# A nanobody against tRNA 2-thiouridine synthesizing protein A

An arginine on a helix beside an exposed β-strand is the landmark of this site on tRNA 2-thiouridine synthesizing protein A, from an unclassified Promicromonospora. The structures are models, and all effects on binding are computed estimates that no experiment has tested.

Target: MSDTLVDARGLRCPLPVIRLATAAKGLPAGAELTVLSTDPAAKLDVPAWCRMRGHEHVGTREHHAEAGDGAWEGRDGWAVTVRLN

Starting nanobody: QVQLVETGGGLVQAGGSLRLSCVASGGFDSIDKIGWFRQAPGKERDFVAGIDLRSDKTYYQDSVKGRFTISRDNAKNTVYLQMNSLKPEDTAVYYCKARSPDPIYPWVSSWVWGRGTLVTVSS

Modelled complex:
């Protein structure tokens, strides 16, 4: 199982949604993306973007950087998953 | 699309050894990181070891350092986890996970999990 991951940790509103929108270009309907953010506004802004674009907000969870994997995990934050329509 | 298959799991007595294999197909050249994770019953999936395929740098969870070794064989598109001095707390389903970065946007990547292989360490 594969997912597209959009890393926006360390960025403030509106940059996480901008990165999400950029990554979503060229992906087909049904594609899932997860955006990682440290700015808690993304928990509201991403679902709002989904409503504006007609996409689905699949879910929001806390993201805990996996221990010992600093090369790809970075830092804790929020993970917001969407599905494109 | 990259696909990962883990093999090598089984039942072993404490103090024993196992070698896990993660075979990648469908795009091995696009992968820049492969790691091993494990999930014990009732627990979250936890990082065990990882390798950066471009630099050969390796990473280990503290509890396995000195006992486990991650390595690779590029000719076989395979990453190995050699597990020595096994303990009952190492009992888990072991998964490999691969990352393929987007060629244009470095903050975009795709991640793939294997199906897992069960390791049971008896006391």
């Amino acid at each position: 199982m594969s997912d597209t991951l959009v890393d926006a940790r360390g960025l403030r509103c509106p940059l996480p949604v901008i990165r999400l929108a950029t990554a979503a270009k060229g992906l087909p309907a049904g594609a899932e993306l997860t955006v990682l953010s440290t700015d808690p506004a993304a928990k509201l802004d991403v679902p709002a973007w989904c409503r504006m674009r007609g996409h689905e907000h699949v879910g929001t969870r806390e993201h805990h950087a996996e221990a010992g994997d600093g090369a790809w995990e970075g830092r804790d934050g929020w993970a917001v998953t969407v599905r494109l329509n | 699309q990259v696909q990962l298959v883990e093999t090598g799991g089984g039942l072993v007595q404490a103090g024993g050894s196992l070698r896990l294999s993660c075979v990648a197909s469908g795009g091995f050249d696009s992968i820049d990181k492969i790691g091993w994770f494990r999930q014990a019953p009732g627990k979250e999936r936890d990082f065990v070891a990882g390798i950066d395929l471009r630099s050969d740098k390796t990473y280990y969870q503290d509890s396995v350092k000195g006992r486990f070794t991650i390595s690779r064989d590029n000719a076989k598109n395979t990453v190995y986890l050699q597990m020595n001095s096994l303990k009952p707390e190492d009992t888990a389903v072991y998964y490999c996970k691969a990352r393929s970065p987007d060629p244009i946007y470095p903050w975009v990547s795709s991640w793939v999990w294997g199906r897992g292989t069960l390791v049971t360490v008896s006391s």

Numbering is sequential along each chain, not by an antibody scheme. The binder's CDR3 pairs with the target's N-terminal strand and reaches the helix carrying Arg19, while CDR1, CDR2 and the framework face a target loop running from Glu66 to Trp72. Each round makes replacements in the reference, the best design so far.

## The strand edge and the loop

Round 1 tries K33V/R99K/S109T. Binder Lys33 hydrogen-bonds to the backbone of target Ala71 and rests on Trp72, which Arg99 grazes; Ser109 pairs with the target's Leu5 backbone. Relative to the reference, this variant is predicted to bind far worse. It has no reliable docked position, so the loss of the lysine's contacts is only one possible cause.

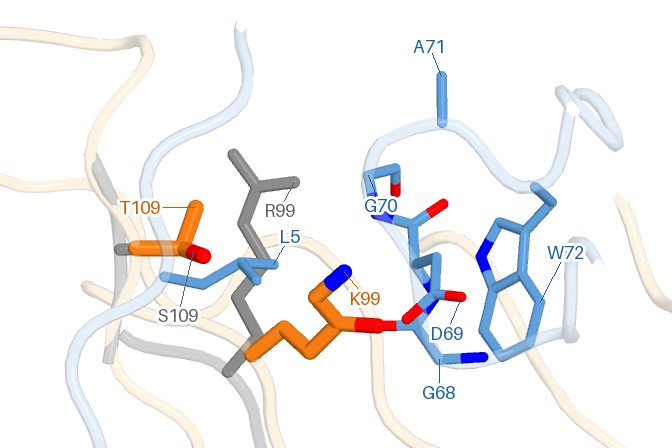
S109T and R99K with target Leu5 and the Gly68–Trp72 loop, showing old side chains in gray, new ones in orange and target residues in blue. Only one of the repeated predictions is pictured each time, with dashes for its possible hydrogen bonds; the text counts only contacts that most of the models share.

Round 2, Y59E/V112A, replaces a tyrosine lying against target Ala71 and a valine against target Ser2. The variant shows poorer predicted binding. Glu59 finds no lasting partner and Ala112 only brushes the target's N-terminus. Both give up packing, and a carboxylate may be unwelcome beside this acidic loop.

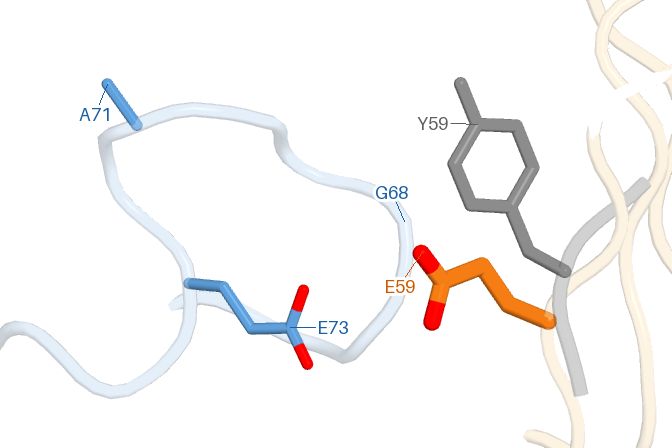
Y59E with target Gly68, Ala71 and Glu73.

Round 3 is G35R/V108Y. Binder Gly35 grazes target Trp72, and Val108 lightly meets target Thr4, Leu5 and Ala23. Per the model, the pair severely impairs recognition. No dependable complex emerges, perhaps because one or both larger side chains lack room.

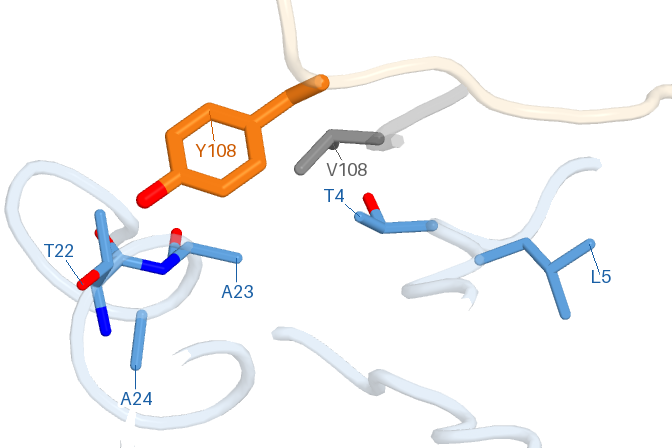
V108Y, laid onto the reference pose, with target Thr4, Leu5 and Thr22–Ala24.

Round 4 brings Y59W/W111R. Binder Tyr59 covers target Ala71, while Trp111 pairs with the target's Asp3 backbone and leans on Leu5 and Trp72. The variant is expected to bind about as well as the reference, which stays. Trp59 still covers Ala71. Arg111 keeps the pairing and the Leu5 contact, adding a salt bridge to Asp3 and a hydrogen bond to target Thr34. Losing Trp72 and approaching the like charge of target Arg61 may offset those gains.

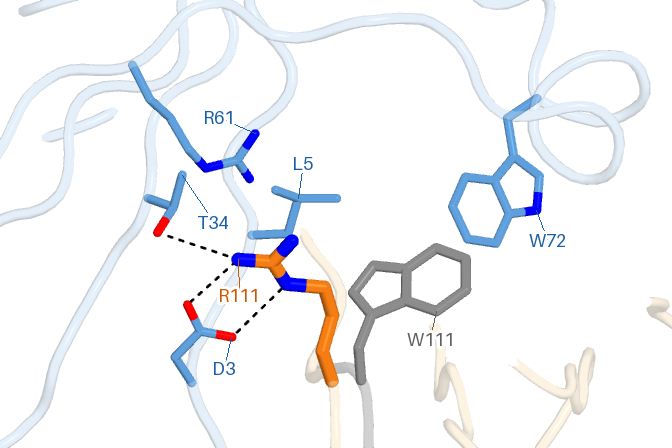
W111R with target Asp3, Leu5, Thr34, Arg61 and Trp72.

In round 5, I34T/S110G, binder Ile34 and Ser110 begin only lightly in touch with target Trp72 and Asp3, respectively. The variant shows much poorer predicted binding, with no convincing pose. Such faint contacts cannot explain that. Threonine may weaken the nanobody's core, or glycine may loosen the pairing strand.

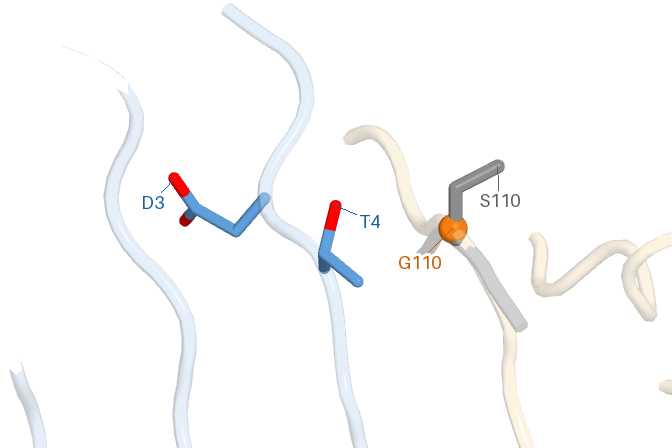
S110G with target Asp3 and Thr4.

Round 6, I34V/W111F, revisits the isoleucine near target Trp72 and the tryptophan lying on target Leu5 and Trp72. In the model, recognition stays about the same, and neither replacement is kept. Val34 still grazes Trp72, while Phe111 loses it but retains Leu5 and the Asp3 pairing. The indole at 111 therefore seems dispensable.

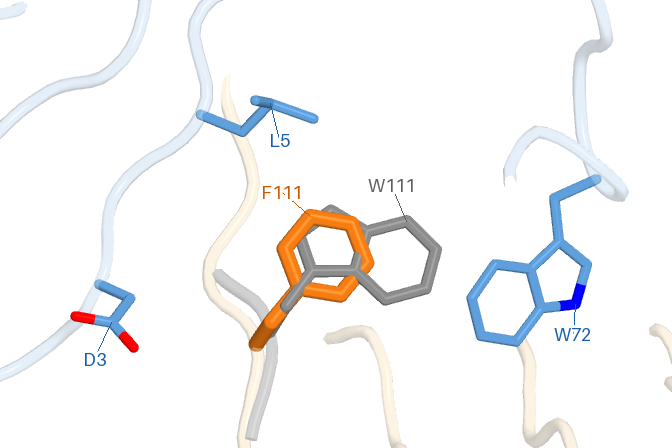
W111F with target Asp3, Leu5 and Trp72.

## From the helix along the strand

Round 7 tests Y105W/S109A. Binder Tyr105 rests on target Thr22, and Ser109 pairs with target Leu5. Binding is predicted to be far worse than the reference's. Yet both interactions survive, and binder Val108 even settles against target Ala23, so the contacts leave this drop unexplained.

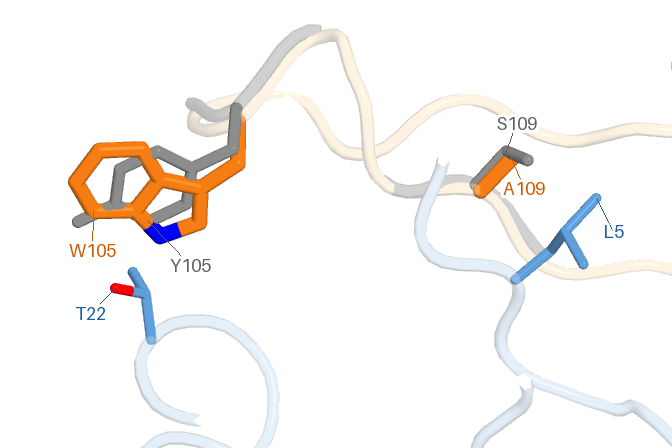
S109A and Y105W with target Leu5 and Thr22.

Round 8, K33T/Y59R, changes the lysine that holds target Ala71 and Trp72, and the tyrosine beside Ala71. The variant shows weaker modeled binding. Thr33 merely skims target Gly68 and Gly70, and Arg59 lies against Trp72. Threonine is probably too short to replace the lysine's hydrogen bond, though the arginine may share the blame.

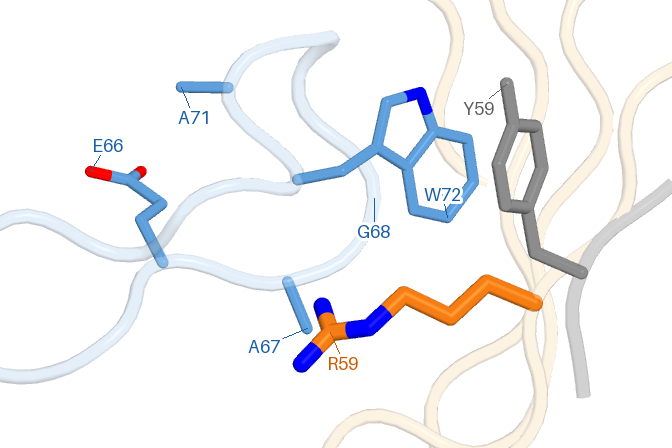
Y59R with target Glu66–Gly68, Ala71 and Trp72.

Round 9 is I34L/S110Q, at the binder positions that graze target Trp72 and Asp3. The model suggests essentially intact recognition, and the reference stands. Leu34 behaves like isoleucine, and Gln110 reaches target Thr4 to no evident benefit. Both positions seem to allow some variation.

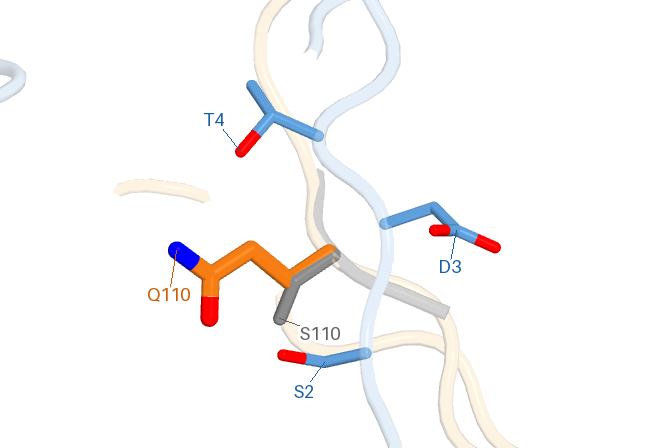
S110Q with target Ser2, Asp3 and Thr4.

Round 10 tries S109Y/W111Q. Binder Ser109 and Trp111 pair with the backbone of target Leu5 and Asp3, and the indole also covers Leu5 and Trp72. This variant is predicted to bind better, and it becomes the reference. Both pairings persist, both new side chains lie against Leu5, and the Gln111 amide hydrogen-bonds to Asp3. The pose shifts: binder Lys33 leaves Trp72 and bonds to the target's Gly68 backbone, while Tyr59 moves from Ala71 to Ala67 and Gly68. A closer fit along the strand is plausible, but neither replacement can be credited alone.

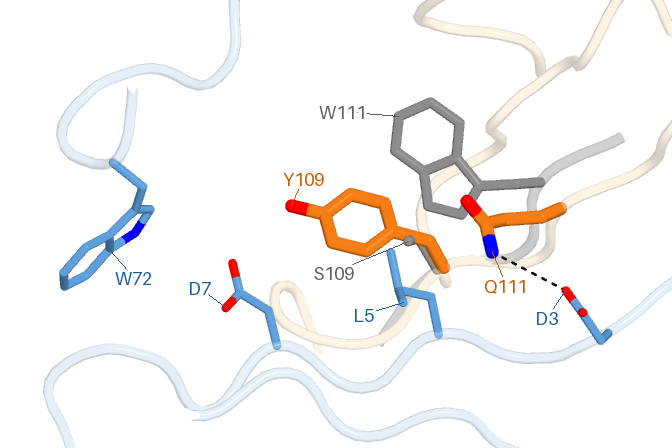
W111Q and S109Y with target Asp3, Leu5, Asp7 and Trp72.

Round 11 is W107I/Y109I/Q111R. Binder Trp107 nestles against target Val6, Arg19 and Thr22 and pairs with the Asp7 backbone; Tyr109 and Gln111 hold Leu5 and Asp3. The variant shows far poorer predicted binding and cannot be placed with confidence. Arg111 was tolerated earlier, so suspicion falls on the isoleucines, particularly the one replacing a broad ring between strand and helix.

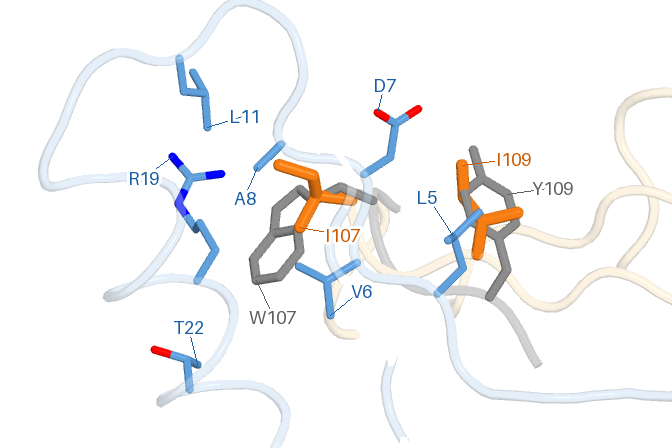
W107I and Y109I with target Leu5–Ala8, Leu11, Arg19 and Thr22.

Round 12, Y105K/W107E/S110L, replaces the tyrosine on target Thr22, the tryptophan bridging Val6 and the helix, and the serine near Asp3. Per the model, recognition suffers. Glu107 keeps the backbone pairing and forms a salt bridge with target Arg19, but loses Val6 and Thr22, while Lys105 and Leu110 make only glancing contacts. An exposed ion pair apparently does not repay the lost aromatic packing.

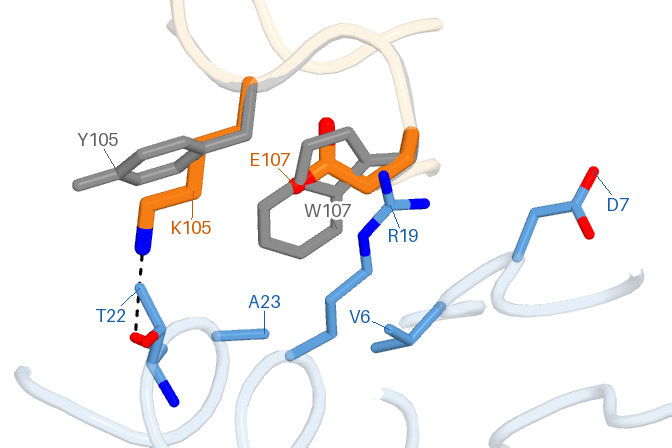
W107E and Y105K with target Val6, Asp7, Arg19, Thr22 and Ala23.

Round 13, Y105S/Y109F, alters the tyrosines on target Thr22 and Leu5. Relative to the reference, it is expected to bind worse. Phe109 keeps the tyrosine's contacts, whereas Ser105 falls short of the helix and is the likelier cause. The pose also shifts, breaking binder Lys33's bond to target Gly68 and bringing Lys33, Phe47 and Tyr59 against target Trp72.

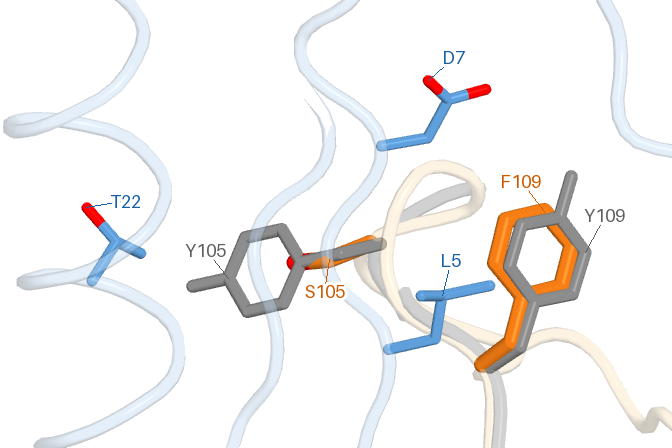
Y109F and Y105S with target Leu5, Asp7 and Thr22.

Round 14 brings Y59L/V108I/Q111L. Binder Tyr59 lies on target Ala67 and Gly68, Val108 brushes the strand and Ala23, and Gln111 holds Asp3 and Leu5. The variant shows roughly unchanged predicted binding and is not carried forward. Ile108 meets Ala23 more fully, and Leu59 finds target Trp72 in a shifted pose. This packing may balance the side-chain hydrogen bonds lost at Asp3 and Gly68.

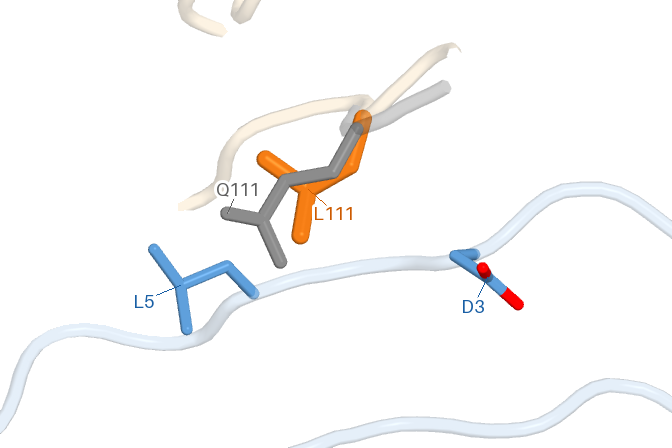
Q111L with target Asp3 and Leu5.

In round 15, D102S/W107Y, binder Asp102 has no consistent partner, while Trp107 spans target Val6, Arg19 and Thr22. The model indicates impaired recognition. Ser102 also stays clear, and Tyr107 keeps Val6, Arg19 and the Asp7 pairing but misses Thr22. The pose moves, and Lys33 releases target Gly68. The smaller ring probably fills this surface less well, although Asp102 might help shape CDR3.

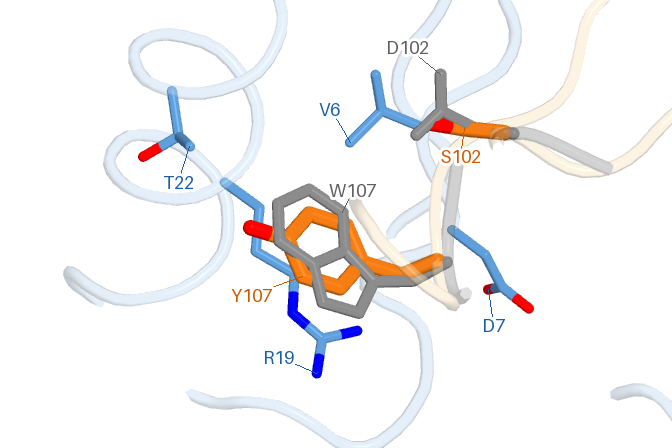
W107Y and D102S with target Val6, Asp7, Arg19 and Thr22.

Round 16 is Y59F/Y105N/V108A, replacing the tyrosine on target Ala67 and Gly68, the tyrosine on Thr22 and the valine near Ala23. It is predicted to bind worse than the reference. Asn105 and Ala108 only skim the target, and Phe59 moves to target Asp69 and Trp72. The shift costs binder Lys33 its bond to Gly68, and binder Trp113 its pairing with target Met1. Thinner coverage of the helix is a likely contributor.

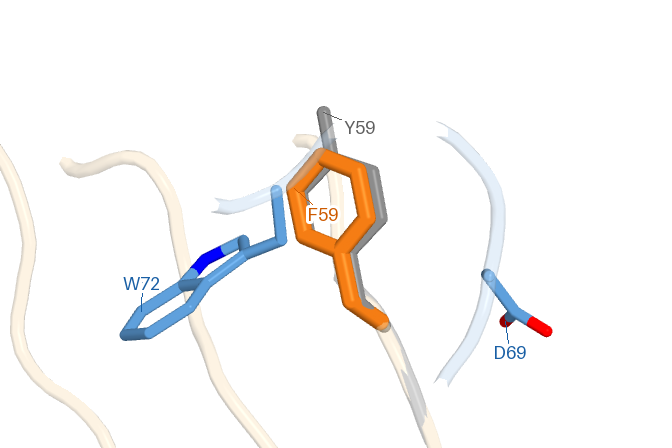
Y59F with target Asp69 and Trp72, the old binder laid onto the new pose.

## Around the acidic loop

Round 17 tests G50K/D52N/S110I. Binder Gly50 and Asp52 make no regular contact, and Ser110 grazes target Asp3. The variant shows better predicted binding and becomes the reference. Lys50 forms a salt bridge with target Glu66, hydrogen-bonds to the Ala67 backbone and lies along Gly68. Asn52 remains out of contact, and Ile110 brushes Asp3 and Thr4. The lysine is the most evident explanation, though it is not tested alone, and removing a negative charge may also help.

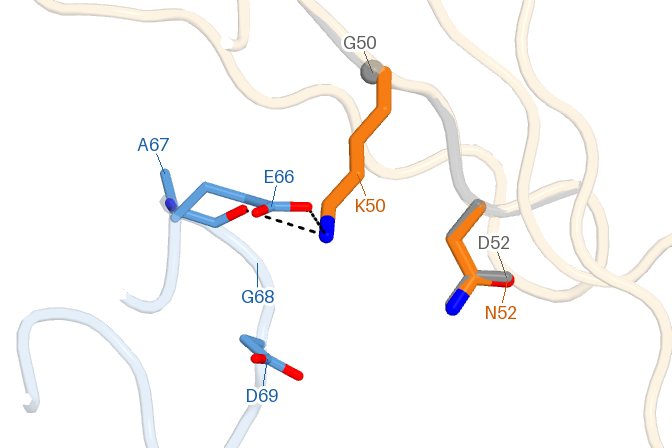
G50K and D52N with target Glu66–Asp69.

Round 18, K97L/S100V, changes CDR3 residues that have no persistent target contact. Per the model, it enhances recognition, and this design becomes the reference. Neither new side chain engages the target. Elsewhere, binder Arg99 gains a salt bridge to target Glu66, Phe47 meets Ala67 and Trp107 closes on Asp7, while Lys33's bond to Gly68 and Tyr109's packing against Leu5 disappear. The effect looks indirect, perhaps through the way CDR3 is supported.

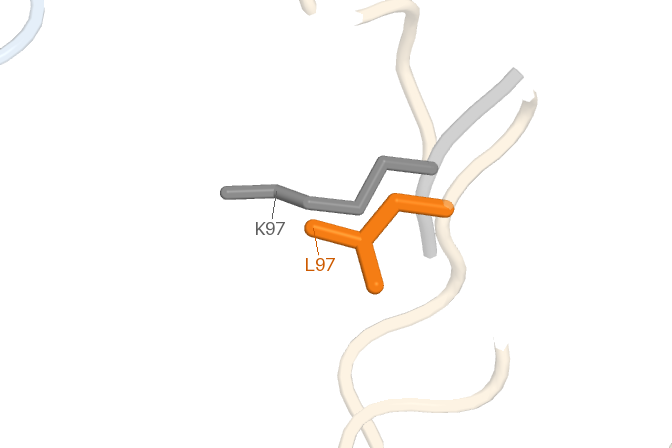
K97L, with no target residue close enough to be drawn.

Round 19 is Y59D/Y109L. Binder Tyr59 covers target Ala67 and Gly68, and Tyr109 pairs with the Leu5 backbone. Relative to the reference, predicted binding is far worse. Leu109 keeps the pairing and lies against Leu5, but Asp59 retains only Gly68. Binder Lys50 loses its bonds to target Glu66 and Ala67, and Phe47 leaves Ala67. The new carboxylate may repel the acidic loop or divert the lysine.

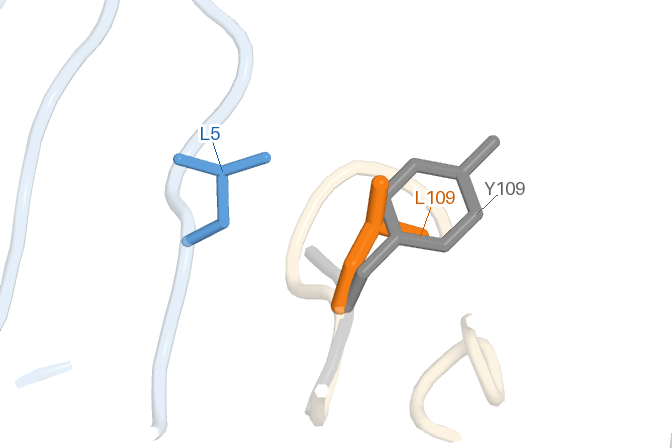
Y109L with target Leu5.

## The whole interface

The best design is that of round 18, carrying G50K/D52N/K97L/S100V/S109Y/S110I/W111Q. It is predicted to bind far better than the starting nanobody, with a confidently modeled interface.

Final nanobody: QVQLVETGGGLVQAGGSLRLSCVASGGFDSIDKIGWFRQAPGKERDFVAKINLRSDKTYYQDSVKGRFTISRDNAKNTVYLQMNSLKPEDTAVYYCLARVPDPIYPWVYIQVWGRGTLVTVSS

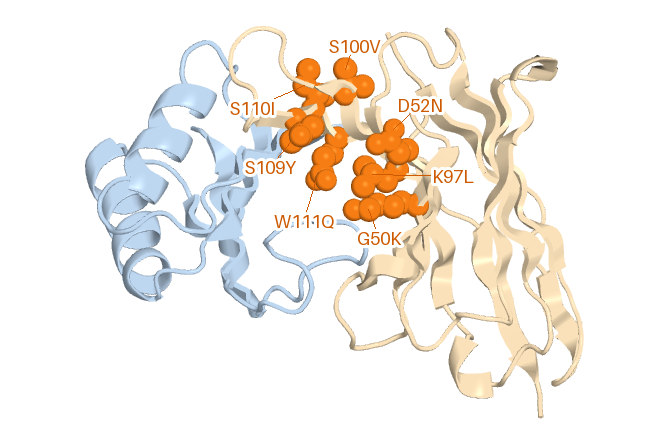
The final complex, with the target pale blue, the binder pale orange and side chains that differ from the start as orange spheres.

The predictions favor a CDR3 that extends the target's sheet, with binder positions 107, 109, 111 and 113 pairing with the backbone of Asp7, Leu5, Asp3 and Met1. The best design has tyrosine at 109 and glutamine at 111, where the amide suits Asp3, though 111 accepts varied side chains. Toward the helix, the models prefer Trp107 across target Val6, Arg19 and Thr22, Tyr105 on Thr22, and a modest aliphatic residue at 108 beside Ala23.

At the loop, they favor positive charge: binder Lys50 reaches target Glu66 and Asp69, and Arg99 also meets Glu66. Binder Phe47 and Tyr59 supply nonpolar cover nearby, and Leu97 and Val100, as a pair, appear to help from outside the interface.

The changes to avoid, all inferred from combined replacements, are an acid at 59, glycine at 110, added bulk at 35 or a ring at 108, a shorter side chain at 33, and giving up Tyr105 or Trp107, even for a salt bridge to the target's Arg19.